Engineer: The surface this nanobody covers is a patch of helices and loops, mixing charged and hydrophobic side chains, on a VapC family toxin from a type II toxin-antitoxin system of Myxococcia.

The target sequence is: MKLLLDTHTLIWAATDVGRLGAEARAAIEDGTNEVLVSVVSAWEIAIKQSLGKLDLARPAEHWLPEVLRRTGFEVAELSLSSALHVRGLAWHHKDPFDRLLIAQALEQGYTIVSRDPAFEAYGVPLLRA

The starting nanobody is: QVQLQESGGGLVQAGGSLRLSCTASGRTDILSVMGWFRQAPGKEREFVATVRLKSGSTDYADSVKGRFTISRDNAKNTVYLQMNSLKPEDTAVYYCAAAEYTLSNNENYFDYWGQGTQVTVSS

The predicted pose of the binder on its target:
Amino acid sequence: MKLLLDTHTLIWAATDVGRLGAEARAAIEDGTNEVLVSVVSAWEIAIKQSLGKLDLARPAEHWLPEVLRRTGFEVAELSLSSALHVRGLAWHHKDPFDRLLIAQALEQGYTIVSRDPAFEAYGVPLLRA
Amino acid sequence: QVQLQESGGGLVQAGGSLRLSCTASGRTDILSVMGWFRQAPGKEREFVATVRLKSGSTDYADSVKGRFTISRDNAKNTVYLQMNSLKPEDTAVYYCAAAEYTLSNNENYFDYWGQGTQVTVSS
Repeated sequence: MKLLLDTHTLIWAATDVGRLGAEARAAIEDGTNEVLVSVVSAWEIAIKQSLGKLDLARPAEHWLPEVLRRTGFEVAELSLSSALHVRGLAWHHKDPFDRLLIAQALEQGYTIVSRDPAFEAYGVPLLRA
Repeated sequence: QVQLQESGGGLVQAGGSLRLSCTASGRTDILSVMGWFRQAPGKEREFVATVRLKSGSTDYADSVKGRFTISRDNAKNTVYLQMNSLKPEDTAVYYCAAAEYTLSNNENYFDYWGQGTQVTVSS
């Protein structure tokens, strides 16, 4: 499976795997799965840290590359078509970062890993984190 | 384990003010954010206000911006919601909520919840 982590799941997988549900943790740790981190999550982390709404041990530009090196998680780039796909999404989420992740996952065939059940409303495959 | 206890709810006339308090007890050192959600009869629970316990950064729902102020007293593990210029549509059960870690005000990422306190605004 190609697993796209939402930003919360990425941070938990990197800092406190005990917060993940057993199924989500097993899927992330299964070497047959491709675990993806979107540039959307990188953008969200950077913005939230600059606003004082996210506390990490290091600045985002050092923290995230180190996490990727340590975990082997791969970066999913955001295409123009995925970004524009957001216009057609129903408004179950107001969060622009979540809406972009959904659009990306729908277009690329990713399974989202998230604790938020609202992702199911879009018809995107969801693994509960 | 964290427990949250709200106080300060009640009946108030439209245009009036009320101050809610929420005190956290237990393993409070693990908390990063505290705040308030509310649920009016027949409606979904909605975000009201949060404060980041380390940075002091605040967030407010658009419907309460300029009227409500969230503040914290970290020494007492307490957050306050000052509610001014109250309207009948502010009538709801107000819940204190806290999270060990979240970057959003989505209720699904809040780990700890109080029992709620009723706020009623009469016209």

Analyst: Structures and outcomes here are all computed rather than measured, reflecting how a model judges each variant's interface. Numbering runs sequentially along each chain, not by an antibody scheme. The binder's CDR2 lies along target residues Leu51 to Asp55, while CDR3 reaches the helix bearing His8 and the loop bearing Asp116.

Engineer: How does changing binder Asn108 to Asp, in CDR3, affect recognition of the target?

Analyst: Predicted recognition suffers badly. Asn108 hydrogen bonds to target Asp116, and with aspartate the binder cannot be placed reliably. Repulsion between neighbouring carboxylates is a likely cause.

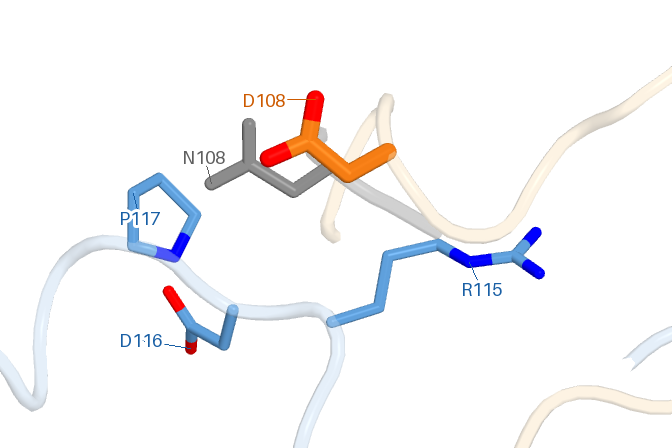
Binder Asn108 to Asp, with the old side chain gray, the new one orange, and target Arg115, Asp116 and Pro117 blue. In every panel, a dashed line is a polar contact in that particular model; the text follows the consensus of the predictions, so the two can differ.

Engineer: If built, would a binder with Asp111 to Ser in CDR3 beat the starting design?

Analyst: Probably not; it is predicted to fall far short. Asp111 forms a salt bridge with target Arg19, which neutral serine cannot do, and no dependable binding arrangement emerges.

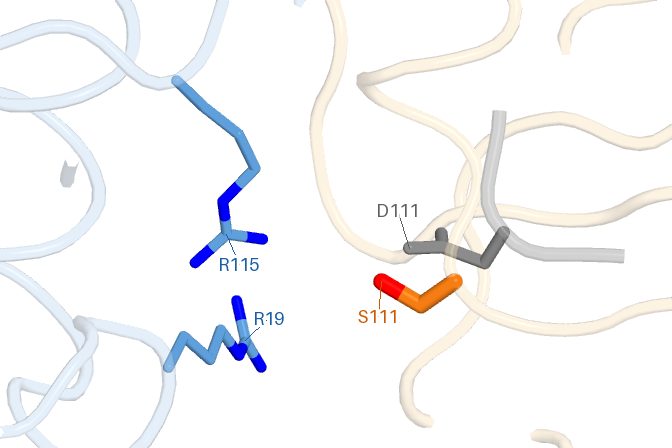
Binder Asp111 to Ser, with target Arg19 and Arg115.

Engineer: I need a binder at least as good as the start. Does Ser57 to Ala in CDR2 clear that bar?

Analyst: Yes, and the prediction surpasses it. Ser57 hydrogen bonds to the backbone of target Leu51, whereas alanine rests against target Lys53. Binder Leu103 also gains contact with target Lys48. A methyl group may suit this spot better than a hydroxyl. Ala57 carries forward into the best design so far.

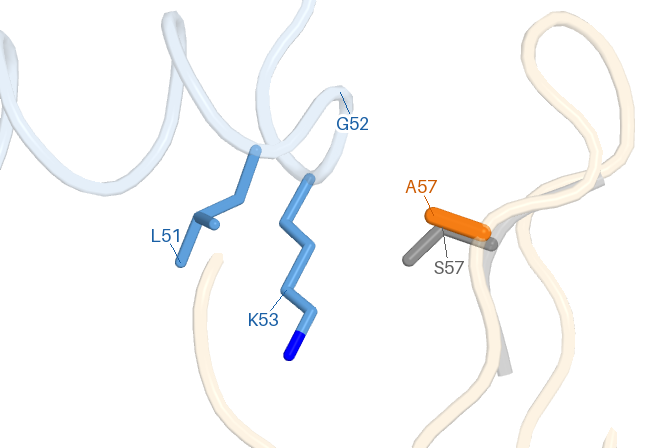
Binder Ser57 to Ala, with target Leu51, Gly52 and Lys53.

Engineer: What does the next step, binder Leu103 to Arg in CDR3, do to recognition?

Analyst: It suffers greatly in the model. Leucine nestles against target Thr7, His8, Glu44 and Lys48, with its backbone hydrogen bonded to His8 and Lys48. The arginine variant has no trustworthy placement, perhaps because its long, charged side chain fits this space poorly.

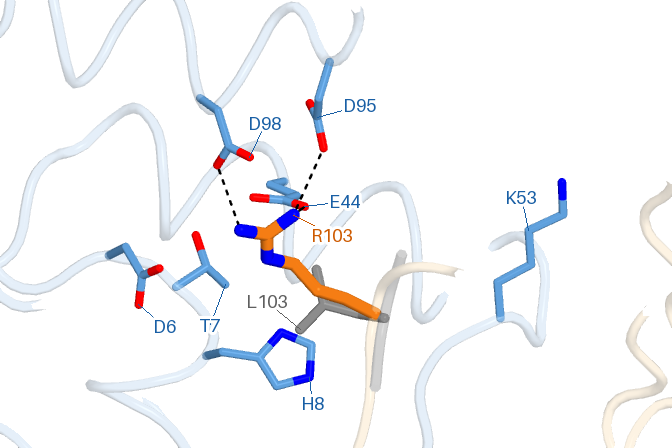
Binder Leu103 to Arg, with target residues including Thr7, His8 and Glu44.

Engineer: Would binder Thr102 to Gln, next door, beat the best design so far?

Analyst: Probably not; predicted binding is far worse. Thr102 hydrogen bonds to target His8. Glutamine could in principle do likewise, but the modelled complex is too uncertain to show what goes amiss.

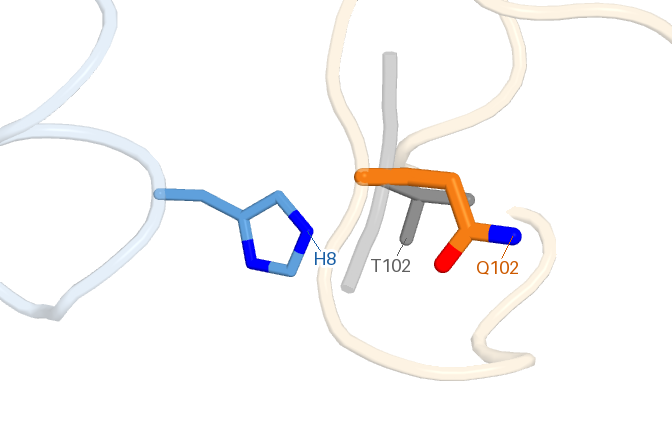
Binder Thr102 to Gln, with target His8.

Engineer: Does binder Asp111 to Leu at least match the best design so far?

Analyst: No, it is expected to fall far short. Leucine touches target Arg19 but forfeits the salt bridge. Among other shifts, binder Tyr101 leaves target Leu54, and binder Glu100 nears the like-charged target Asp16. Since serine also fares badly, the negative charge at position 111 probably matters.

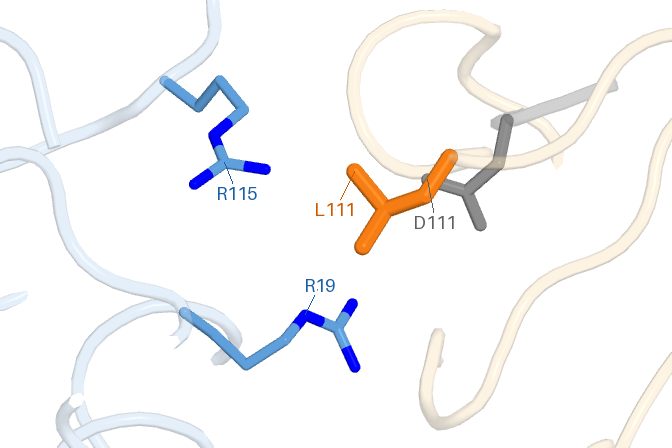
Binder Asp111 to Leu, with target Arg19 and Arg115.

Engineer: How does recognition respond to binder Arg52 to Trp in CDR2?

Analyst: It is predicted to improve. Both residues lie against target Lys53 and hydrogen bond to its backbone. Tryptophan may help by doing so without putting a positive charge beside the lysine. The gain comes although binder Asp59 and Tyr109 lose packing against target Lys53 and Asp116 respectively, and binder Glu100 approaches target Asp16. Trp52 joins Ala57 in the best design so far.

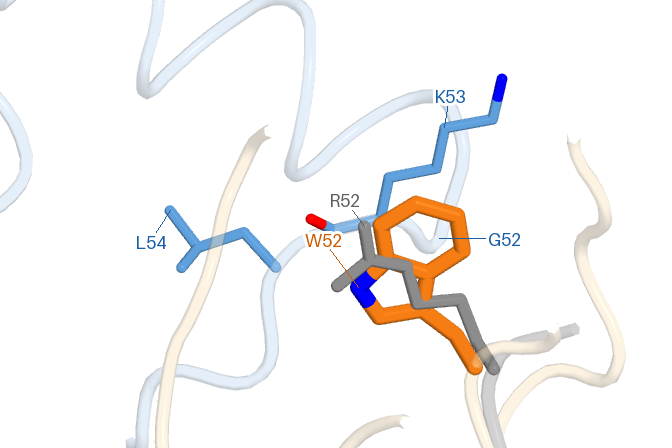
Binder Arg52 to Trp, with target Gly52, Lys53 and Leu54.

Engineer: With Trp52 in place, would binder Thr102 to Gln come out ahead?

Analyst: Probably not; the two are predicted to be about even. Glutamine keeps threonine's hydrogen bond to target His8. The same substitution is very costly alongside binder Arg52, so its effect appears to depend on the surrounding design. Thr102 stays.

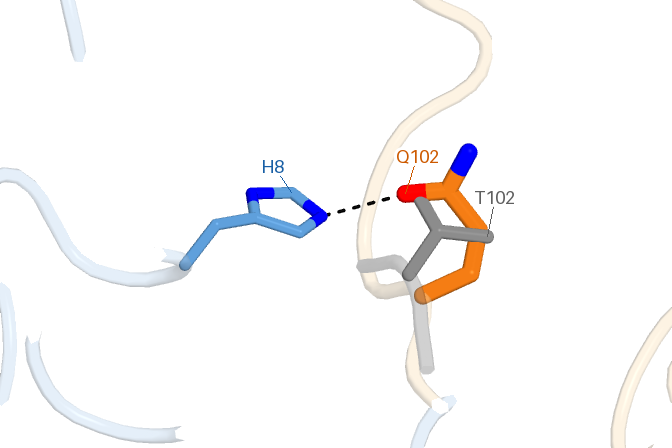
Binder Thr102 to Gln, with target His8.

Engineer: Is a binder with Leu103 to Ala at least as good as the best design so far?

Analyst: Yes, it roughly matches it in the prediction. Alanine gives up packing against target Thr7, His8 and Ile11, but still touches Lys48 and Leu54 and keeps the backbone hydrogen bonds to His8 and Lys48. Leucine's bulk therefore seems dispensable, though without a gain Leu103 stays.

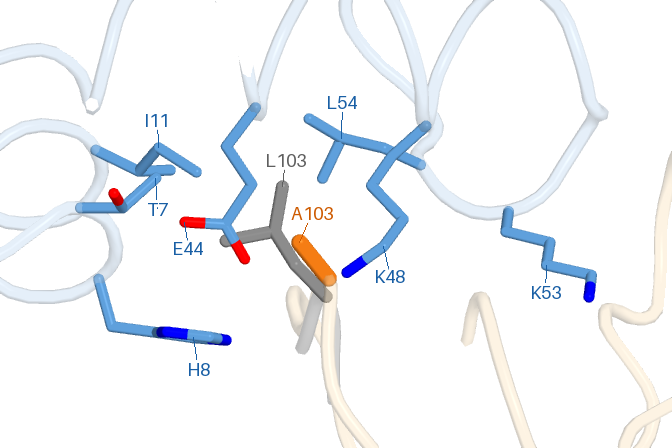
Binder Leu103 to Ala, with target residues including His8, Lys48 and Leu54.

Engineer: What effect does binder Trp52 to Glu have on recognition?

Analyst: Computed recognition drops sharply. Glutamate still lies against target Lys53, but loses the hydrogen bond to its backbone and forms no salt bridge. Arginine and tryptophan can both donate a hydrogen bond to a backbone carbonyl, which may be what glutamate lacks.

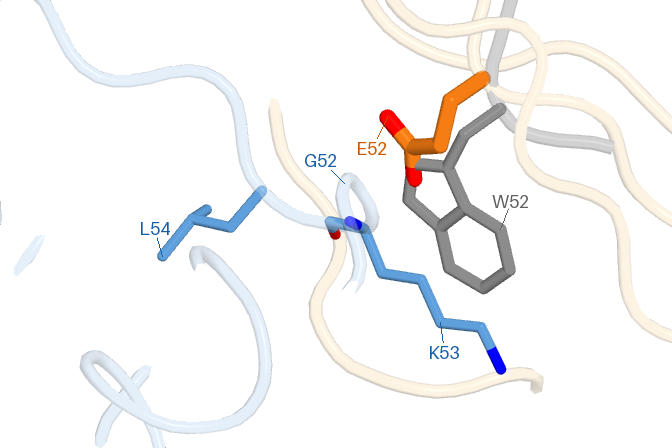
Binder Trp52 to Glu, with target Gly52, Lys53 and Leu54.

Engineer: Would a binder built with Asn106 to Tyr in CDR3 outdo the best design so far?

Analyst: Probably not; it is modelled as weaker. Asparagine hydrogen bonds to target Asp116, while tyrosine only leans on it, plausibly a poor trade beside a carboxylate. Binder Tyr109 also loses its hydrogen bond to target Ser114.

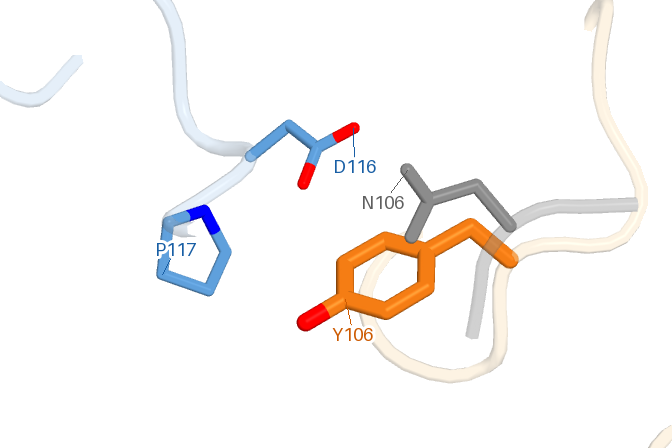
Binder Asn106 to Tyr, with target Asp116 and Pro117.

Engineer: Does binder Thr102 to Lys keep up with the best design so far?

Analyst: No, its predicted binding falls short. Lysine only grazes target His8 and Lys53, without the His8 hydrogen bond that threonine makes. Despite some new packing elsewhere, binder Lys54 also loses its salt bridge to target Asp55. Either loss could contribute.

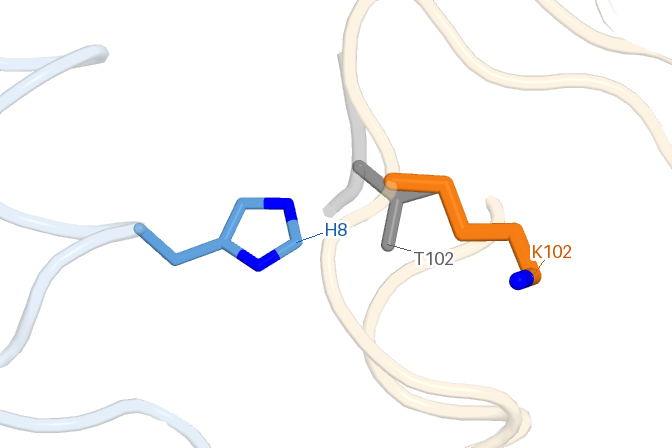
Binder Thr102 to Lys, with target His8.

Engineer: How does binder Leu103 to Pro change recognition?

Analyst: It looks essentially the same in the model. Proline retains packing against target Thr7, His8 and Ile11, though not Lys48 or Leu54. Its backbone still bonds to Lys48 but no longer to His8, consistent with proline lacking an amide hydrogen. Compact nonpolar residues seem acceptable here, and Leu103 stays.

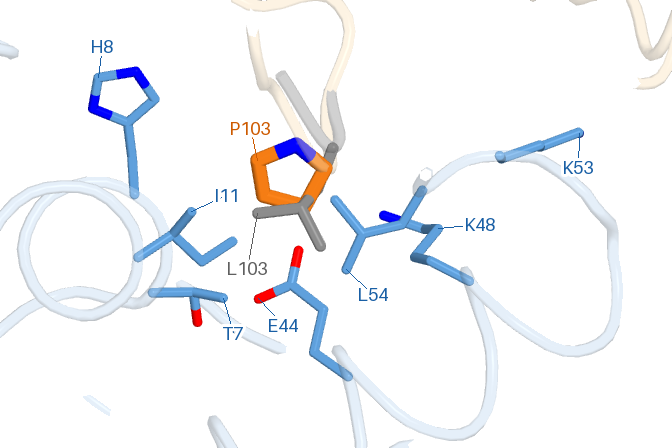
Binder Leu103 to Pro, with target residues including Thr7, His8, Ile11 and Lys48.

Engineer: Would binder Asn106 to His bind better than the best design so far?

Analyst: Probably not; it is expected to trail. Histidine merely brushes target Asp116 and Pro117, losing asparagine's hydrogen bond, although binder Tyr109 gains contact with Asp116. As with tyrosine, a ring seems unable to reproduce the small amide's geometry.

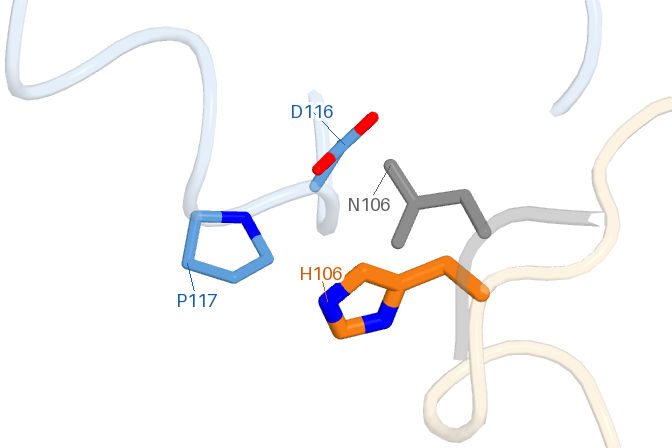
Binder Asn106 to His, with target Asp116 and Pro117.

Engineer: Does binder Tyr109 to Lys, in CDR3, meet the standard of the best design so far?

Analyst: No, the prediction puts it below. Tyrosine hydrogen bonds to target Asp6 and Ser114 and sits against His8, Trp12 and Arg115. Lysine instead forms a salt bridge with target Asp116, while binder Thr102 and Leu103 lose their hydrogen bonds to His8, and binder Asn106 its bond to Asp116. The ring may help hold CDR3 in position.

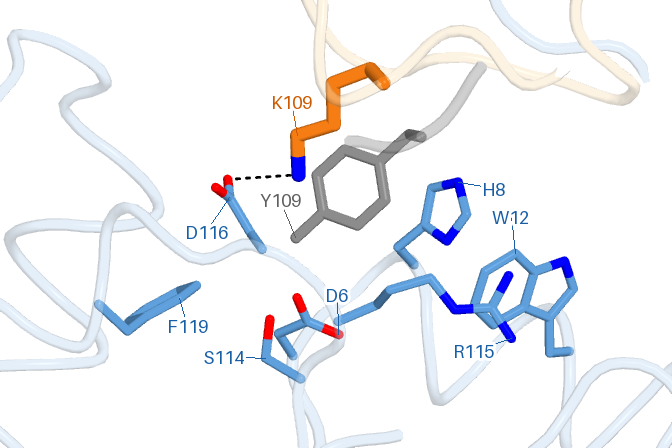
Binder Tyr109 to Lys, with target residues including Asp6, His8, Trp12, Ser114 and Asp116.

Engineer: What happens to recognition with binder Lys54 to Asn in CDR2?

Analyst: Predicted recognition is about unchanged. A hydrogen bond to target Asp55 replaces lysine's salt bridge and packing, suggesting that a neutral polar partner suffices. Lys54 stays.

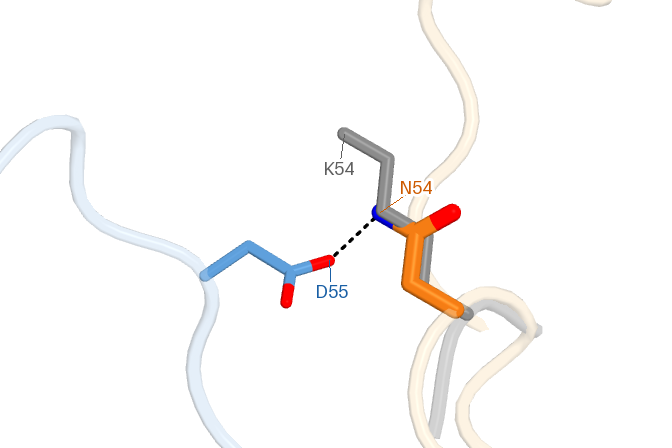
Binder Lys54 to Asn, with target Asp55.

Engineer: Would a binder with Val33 to Ala in CDR1 beat the best design so far?

Analyst: Most likely, yes, according to the prediction. Neither residue makes lasting contact with the target, so the effect is presumably indirect, perhaps giving the loops room to settle. Binder Tyr101 gains a hydrogen bond to the backbone of target Asp55, binder Glu100 is no longer close to target Asp16, and binder Ala57 leaves target Lys53. Ala33 is kept.

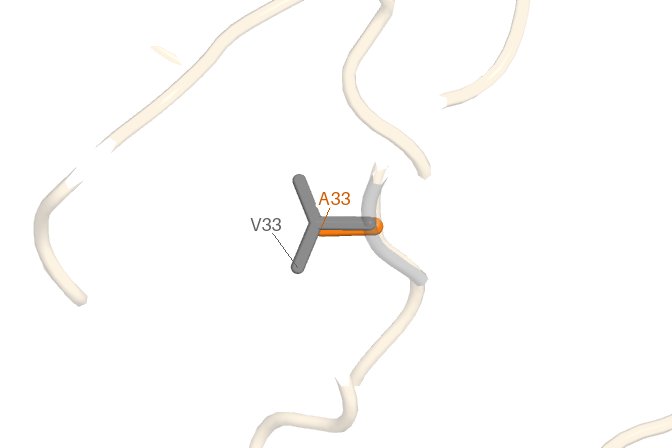
Binder Val33 to Ala, with no target residue close enough to be drawn.

Engineer: Which design is best overall?

Analyst: The one combining Val33 to Ala, Arg52 to Trp and Ser57 to Ala. It is predicted to bind far better than the start, with a confidently modelled interface.

Its sequence is: QVQLQESGGGLVQAGGSLRLSCTASGRTDILSAMGWFRQAPGKEREFVATVWLKSGATDYADSVKGRFTISRDNAKNTVYLQMNSLKPEDTAVYYCAAAEYTLSNNENYFDYWGQGTQVTVSS

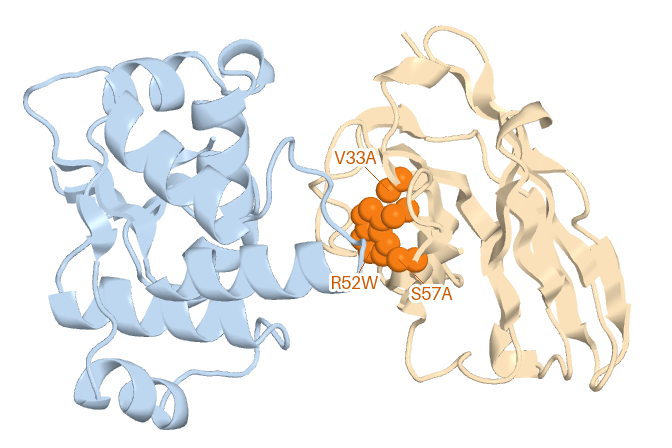
The whole final complex, with the target pale blue, the binder pale orange, and binder Ala33, Trp52 and Ala57 side chains as orange spheres.

Engineer: What does this target want from a binder?

Analyst: In CDR3, the predictions favor a negative charge at 111 facing target Arg19, asparagines at 106 and 108 for target Asp116, and tyrosine at 109 spanning target Asp6, His8, Trp12 and Ser114. Binder position 102 does best with a hydrogen bond to target His8, with threonine more dependable than glutamine, while 103 accepts leucine, alanine or proline.

Elsewhere in the binder, they favor tryptophan at 52 bonding to the backbone of target Lys53, a polar partner at 54 for target Asp55, and small alanines at 33 and 57. They argue against acids at binder positions 52 and 108, rings at 106, a neutral residue at 111, and long positive side chains at 102, 103 and 109.